A valine on one strand of the target sits where the binding loops of a nanobody converge, offering them a small, nonpolar side chain to close around. The target is a PhoU domain-containing protein from Frankiaceae.

Target sequence: MDDLDAAIAAADADYRRTASAHSQTTDRLVSLLATRIARDVRRVGAFRDATEIGVDSDHQLDVVCTLTAVLADRDGDPAVEQLAAQIRADLLRIGDTGHFHADNRLLQLPRTTSTIRRRQAHAVRPVHAPDCRRD

Starting nanobody: QVQLQESGGGLVEAGGSLRLSCLGSGLFSSLKRNGWFRQAPGKEREFVASIFSRGGYTNYADSVKGRFTISRDNAKNTVYLQMSSLKPEDTAVYYCAGIPRTIFDVWGQGTQVTVSS

Every complex described here is a computer model, so the outcomes are predictions too, with no measurement behind them. Numbering runs sequentially along each chain, without an antibody scheme, which makes that valine V70. Each mutant is built on the template, the best binder so far, and substitutions are always in the binder.

## Positions 99, 101 and 105

In CDR3, I99 rests on the target's A69 and V70, while R101 and D105 only graze the target. What follows from I to L at position 99, R to T at 101 and D to T at 105?

The modelled interface deteriorates sharply, and the binder has no reliable placement. Such light contacts and so mild a change at 99 do not explain the loss.

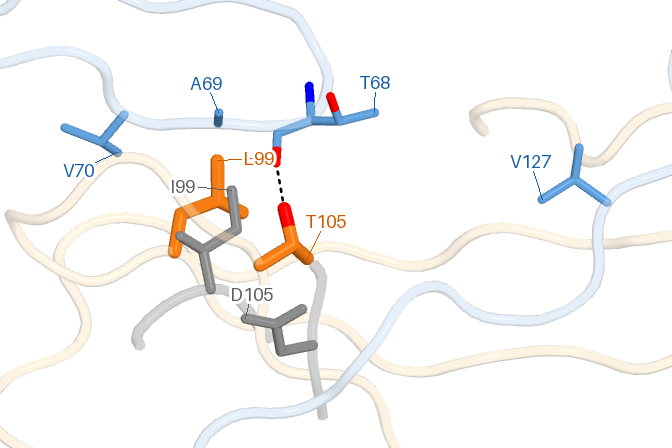
I to L at 99 and D to T at 105, old side chains gray and new ones orange, with target T68, A69, V70 and V127 in blue. Throughout, dashed lines are the polar contacts of just the one model drawn; the discussion ignores those that don't recur across predictions.

## Positions 52 and 58

In CDR2, F52 covers the target's V63, C65, V70 and L106, and T58 brushes that same leucine. How do F to T at position 52 and T to S at 58 fare?

The modelled interface deteriorates badly, leaving the pose uncertain. Polar threonine may be a poor partner for this hydrophobic patch.

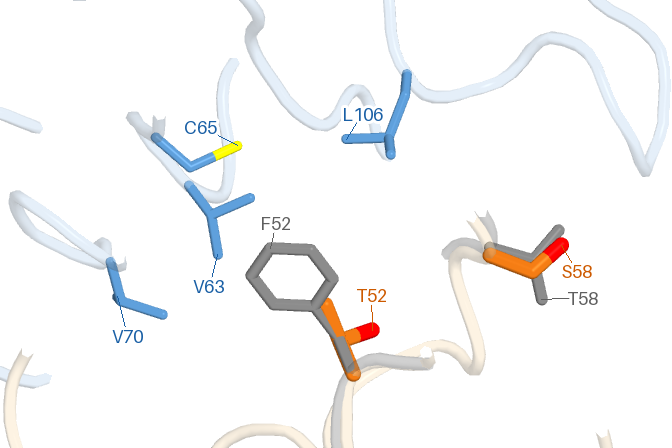
F to T at 52 and T to S at 58, overlaid on the template's pose beside target V63, C65, V70 and L106.

## Positions 57, 100 and 101

The binder's Y57 lies against target G54, V55, V63, R105 and L106 and hydrogen-bonds to target D62. Its P100 and R101 hardly engage. What about Y to R at position 57, P to S at 100 and R to G at 101?

A large deterioration follows, with no dependable complex modelled. Losing the tyrosine's broad packing is a likely cause, though CDR3 may also loosen.

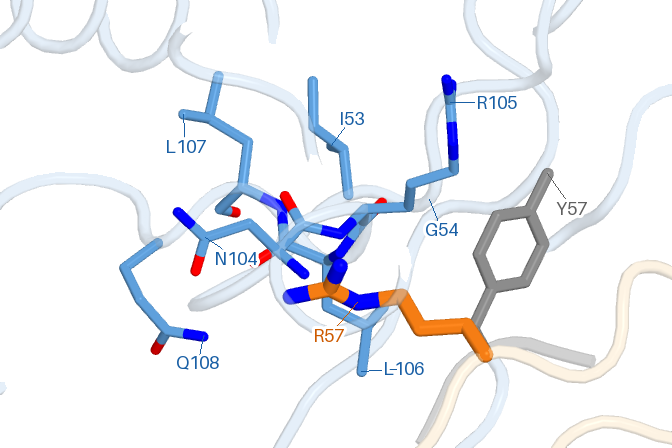
Y to R at 57, overlaid on the template's pose near target G54, R105 and L106.

## Positions 58, 102 and 104

The binder's T102 forms a backbone-to-backbone hydrogen bond with target V70, F104 leans on target T68, and T58 makes only glancing contact. Where do T to L at position 58, T to G at 102 and F to S at 104 lead?

The modelled interface deteriorates steeply and no clear pose remains. Serine probably cannot replace the ring's packing, although that substitution is not isolated.

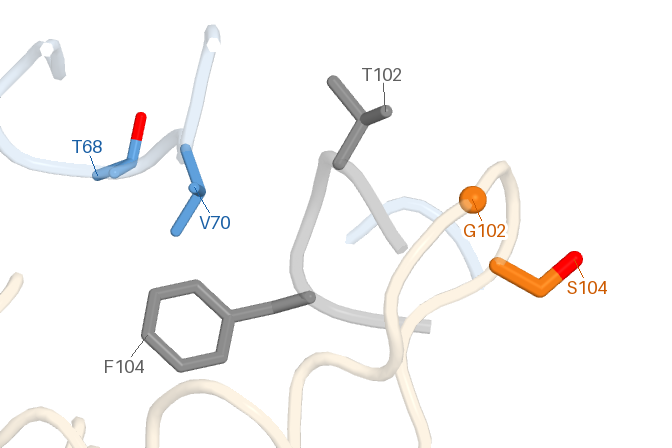
T to G at 102 and F to S at 104, placed in the template's pose by target T68 and V70.

## Positions 32 and 33

In CDR1, K32 forms a salt bridge with target D73, and R33 hydrogen-bonds to the target backbone at T66, L67 and A69. Both touch V70. What comes of K to Y at position 32 and R to D at 33?

This pair makes the modelled interface deteriorate greatly, with no settled placement. Tyrosine cannot form the salt bridge, and aspartate may be repelled by the backbone oxygens.

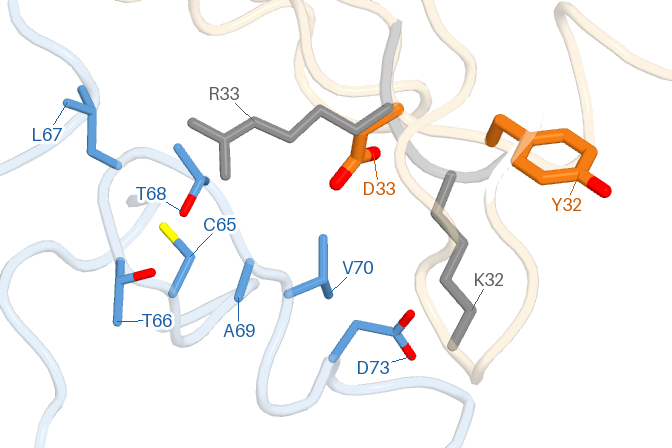
K to Y at 32 and R to D at 33, overlaid on the template's pose along target C65 to V70 and D73.

## Positions 52, 59 and 106

The binder's F52 covers the hydrophobic patch, N59 hydrogen-bonds to target E52 and touches target L106, and V106 has no steady partner. What happens with F to V at position 52, N to G at 59 and V to Y at 106?

The modelled interface deteriorates severely, and its contacts become uncertain. Shrinking 52 and 59 together may remove too much packing around the target's L106.

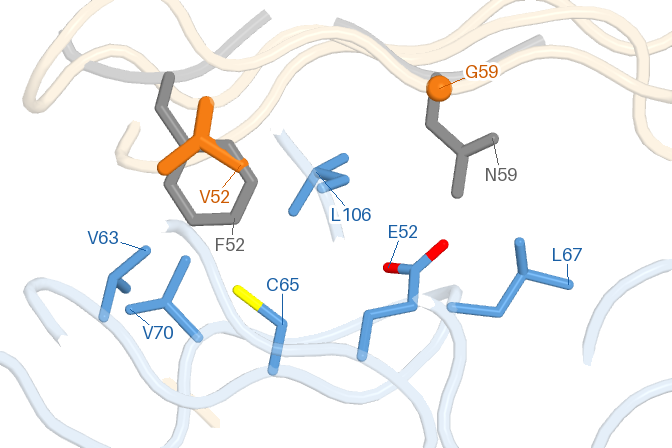
F to V at 52 and N to G at 59, with target E52, V63, V70 and L106.

## Positions 57, 59 and 104

The binder's Y57 and N59 hydrogen-bond to target D62 and E52 respectively, and its F104 meets target T68. How does the complex take Y to T at position 57, N to F at 59 and F to L at 104?

Its modelled interface deteriorates heavily, without a trustworthy pose. Threonine is probably too short to span the tyrosine's surface, but either companion could contribute.

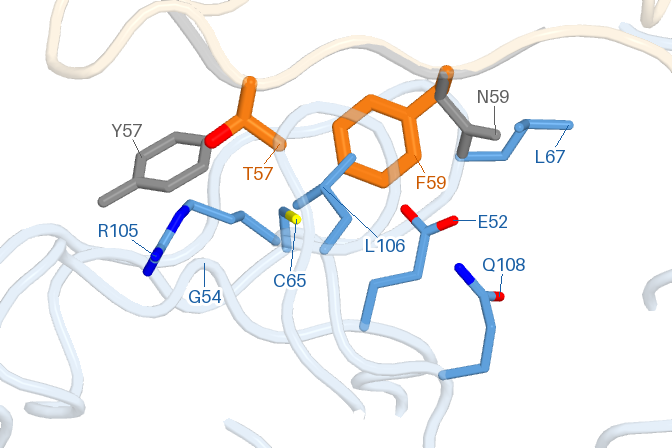
Y to T at 57 and N to F at 59, set in the template's pose near target E52, G54, R105 and L106.

## Positions 99 and 102

The binder's I99 and T102 both meet target V70, by side chain and backbone respectively. What do I to L at position 99 and T to G at 102 do?

They make the modelled interface deteriorate sharply, leaving no firm placement. Glycine can still form a backbone hydrogen bond, but its flexibility may unsettle the loop.

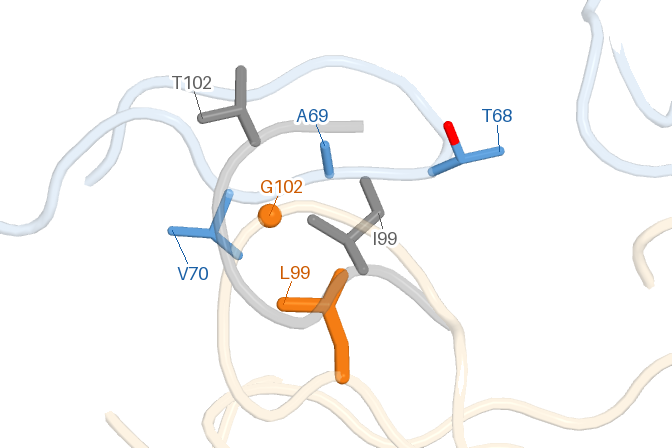
I to L at 99 and T to G at 102, beside target T68, A69 and V70.

## Positions 34, 103 and 105

The binder's N34 has no steady contact, I103 skims target T68 and A69, and D105 skims target R133. What results from N to T at position 34, I to T at 103 and D to T at 105?

The deterioration is large, and the model finds no reliable interface. The original contacts offer little explanation.

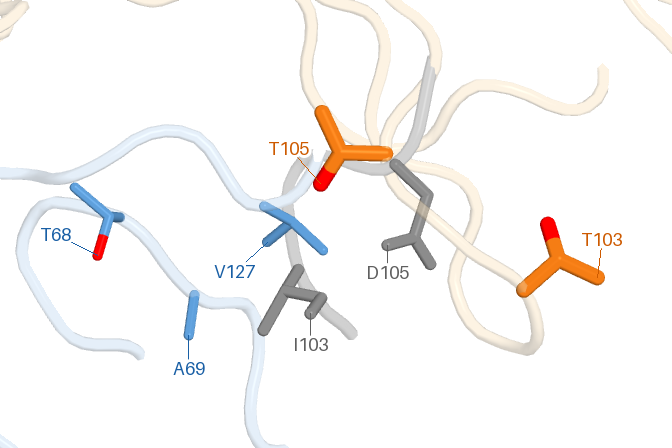
I to T at 103 and D to T at 105, overlaid on the template's pose with target T68, A69 and V127.

## Positions 29 and 100

Neither S29 nor P100 of the binder touches the target consistently. How do S to D at position 29 and P to K at 100 turn out?

The modelled interface deteriorates, plainly though less severely, and the pose is uncertain. Any effect is presumably indirect, perhaps through losing proline's restraint on CDR3.

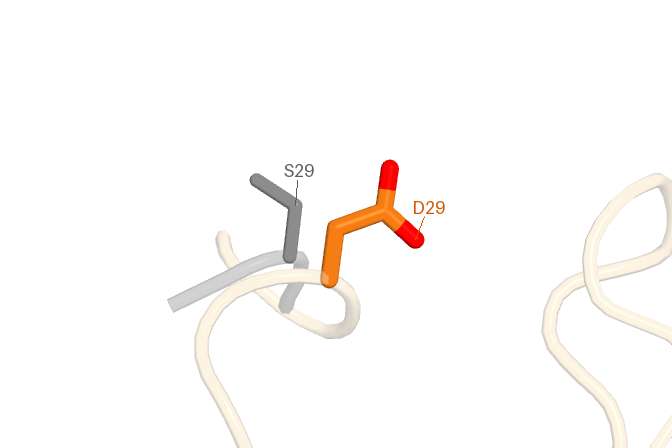
S to D at 29, with no target residue near enough to draw.

## Positions 99, 101 and 102

The binder's I99, R101 and T102 gather around target V70, the arginine only loosely. What about I to L at position 99, R to S at 101 and T to V at 102?

Here the modelled interface deteriorates greatly, with no convincing pose. Valine keeps threonine's shape and backbone groups, so the contacts give no obvious reason.

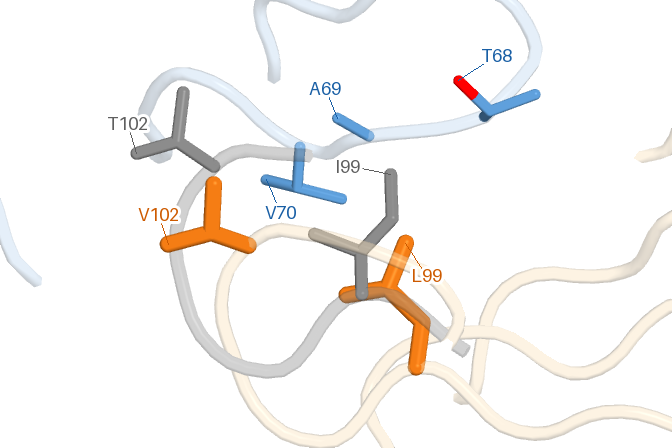
I to L at 99 and T to V at 102, near target T68, A69 and V70.

## Positions 57, 102 and 104

The binder's Y57 spreads across target V55, V63 and their neighbours, while its T102 and F104 hold target V70 and T68. What follows Y to Q at position 57, T to F at 102 and F to S at 104?

The modelled interface deteriorates badly and the placement is unresolved. Trading the rings at 57 and 104 for polar side chains plausibly costs packing in both loops.

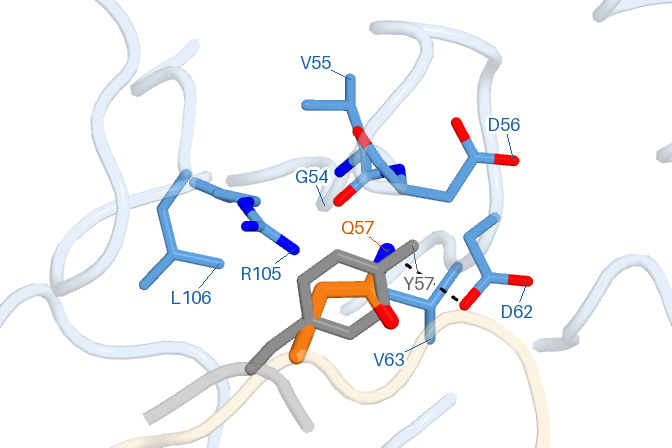
Y to Q at 57, among target G54, V55, D62, V63, R105 and L106.

## Positions 59 and 105

The binder's N59 hydrogen-bonds to target E52 and rests on target L106, while its D105 scarcely reaches target R133. Where do N to L at position 59 and D to E at 105 lead?

The modelled interface improves, and this mutant becomes the template. L59 gives up the hydrogen bond and packs against E52 and L106, while E105 has no steady partner. The binder's R33 and F47 now meet target T68, and its T58 gains a backbone hydrogen bond with target N104. Leucine is the likelier contributor, since it suits both L106 and the carbon stem of E52, but neither substitution is tested alone.

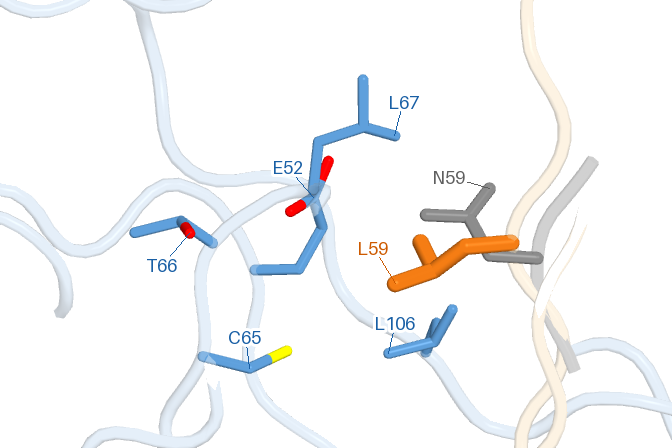
N to L at 59, with target E52, L67 and L106.

## Positions 55 and 58

In the new template, G55 grazes target D62 and T58 hydrogen-bonds to target N104. What comes of G to A at position 55 and T to S at 58?

The modelled interface deteriorates steeply, leaving no secure pose. The CDR2 turn may need backbone angles that favor glycine, or serine may hold N104 less steadily.

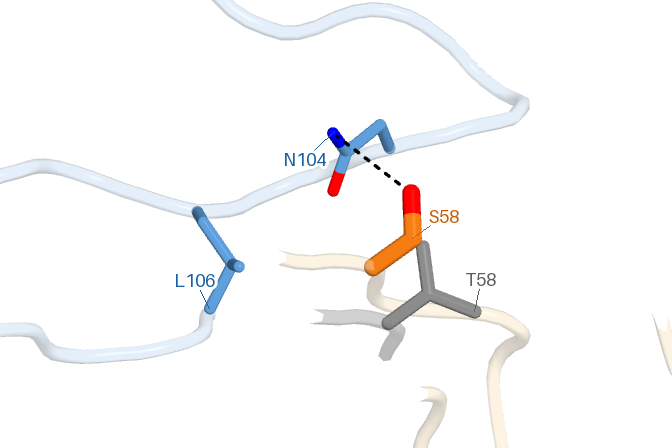
T to S at 58, beside target N104 and L106.

## Positions 33, 99 and 102

The binder's R33 hydrogen-bonds to the target backbone, I99 sits on target A69 and V70, and T102 pairs with that valine's backbone. How do R to M at position 33, I to L at 99 and T to Q at 102 fare?

The modelled interface holds about level, and the template stays. M33 loses the hydrogen bonds but still touches V70, while L99 and Q102 keep their predecessors' contacts. Nonpolar packing apparently can serve at 33, and leucine at 99, present in several earlier losses, is tolerable in this setting.

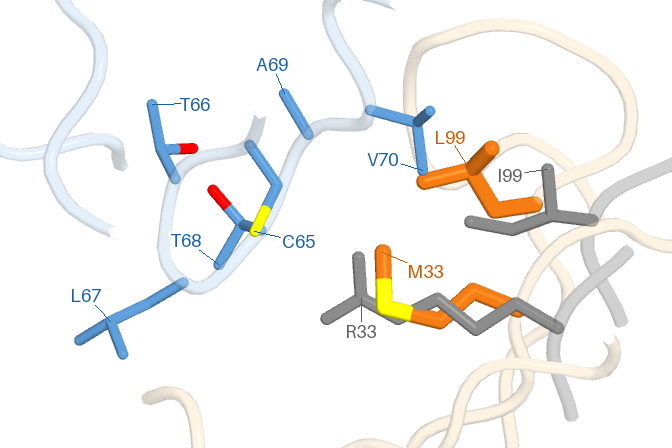
R to M at 33 and I to L at 99, along target C65 to V70.

## Positions 57 and 59

The binder's Y57 and L59 share target L106 and also reach target D62 and E52 respectively. What happens with Y to N at position 57 and L to N at 59?

A severe deterioration of the modelled interface follows, with the pose in doubt. Position 59 merely returns to its starting residue, so suspicion falls mainly on losing the tyrosine.

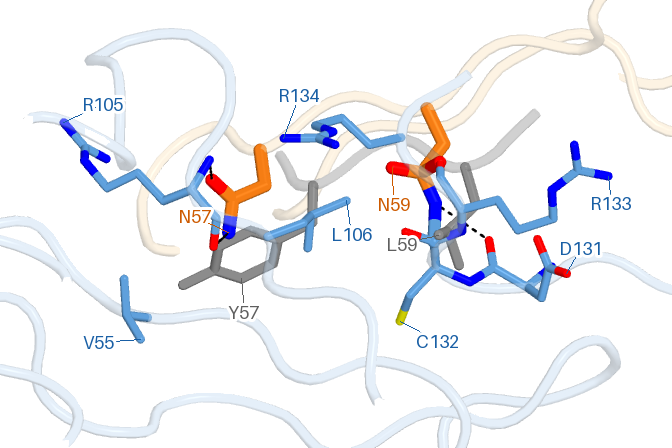
Y to N at 57 and L to N at 59, with target V55, R105, L106 and R133.

## Positions 52, 54 and 102

The binder's R54 forms salt bridges with target D62 and D75, F52 covers target V63, C65 and V70, and T102 bonds to the target backbone. What do F to I at position 52, R to Y at 54 and T to M at 102 bring?

The modelled interface deteriorates greatly, and no dependable placement emerges. Removing a positive charge from this acidic patch is a plausible cause, though not an isolated one.

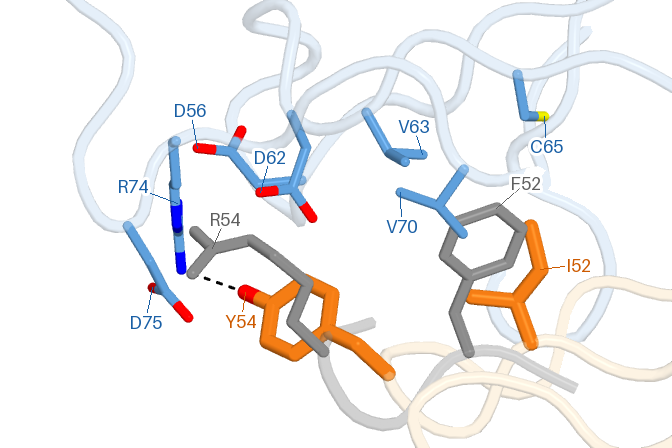
R to Y at 54 and F to I at 52, near target D62, V63, V70 and D75.

## Positions 33, 52 and 99

The binder's R33, F52 and I99 all press on target V70, with the arginine also hydrogen-bonding to the nearby target backbone. What results from R to M at position 33, F to V at 52 and I to L at 99?

The modelled interface improves, making this mutant the template. The pose shifts: M33 lies on target T68, A69 and V70, V52 meets target V63 and V70, and L99 only brushes the surface. The binder loses K32's salt bridge and T102's backbone bond. In exchange, its S50 hydrogen-bonds to the backbone of target L67, its R54 packs against target D75, and its own D62 forms a salt bridge with target R111.

A smaller residue at 52 may let the binder settle differently. Valine there accompanied a large loss when 59 was glycine, so its value probably depends on its neighbours.

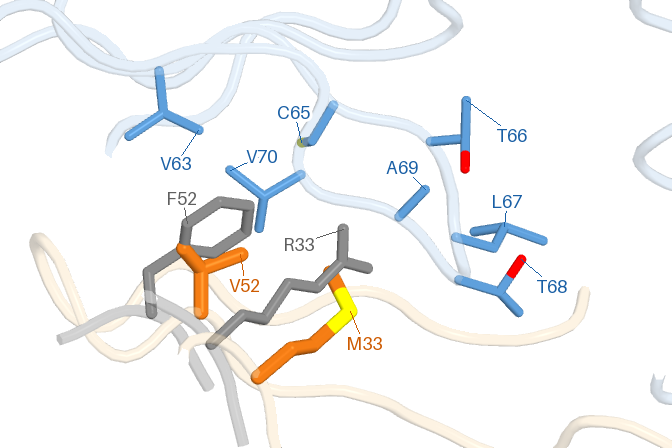
R to M at 33 and F to V at 52, with target V63, T68, A69 and V70.

## What the target wants

The best design overall carries R to M at position 33, F to V at 52, N to L at 59, I to L at 99 and D to E at 105. Its interface is modelled with confidence and is greatly improved over the start.

Final nanobody: QVQLQESGGGLVEAGGSLRLSCLGSGLFSSLKMNGWFRQAPGKEREFVASIVSRGGYTLYADSVKGRFTISRDNAKNTVYLQMSSLKPEDTAVYYCAGLPRTIFEVWGQGTQVTVSS

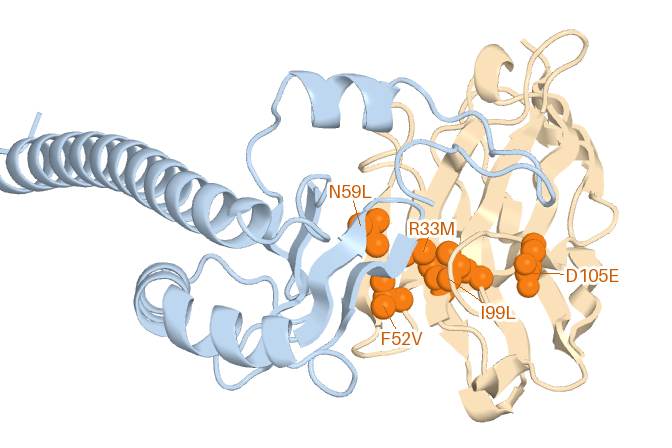
The whole final complex, with the target pale blue, the binder pale orange and side chains that differ from the start as orange spheres.

The predictions favor a binder anchored through CDR2. That means a broad, hydrogen-bonding tyrosine at 57, arginine at 54 facing target D62 and D75, threonine at 58 beside target N104, and leucine at 59 against target E52, L67 and L106. Around the target's V70 they favor nonpolar packing, supplied by methionine at 33 and valine at 52, which arrive together with leucine at 99. The binder's aromatic F37, F47, F104 and W107 cover target L67, T68 and V124 between them, while its acidic D62 pairs with target R111 and R119.

The predictions disfavor mutants that replace the binder's Y57, R54 or F104, put aspartate at 33 or threonine at 52, or disturb likely loop-shaping residues such as G55 and P100. Because every mutant combines substitutions, these preferences are best read as applying to combinations: a nonpolar centre, with matched charges and hydrogen bonds around it.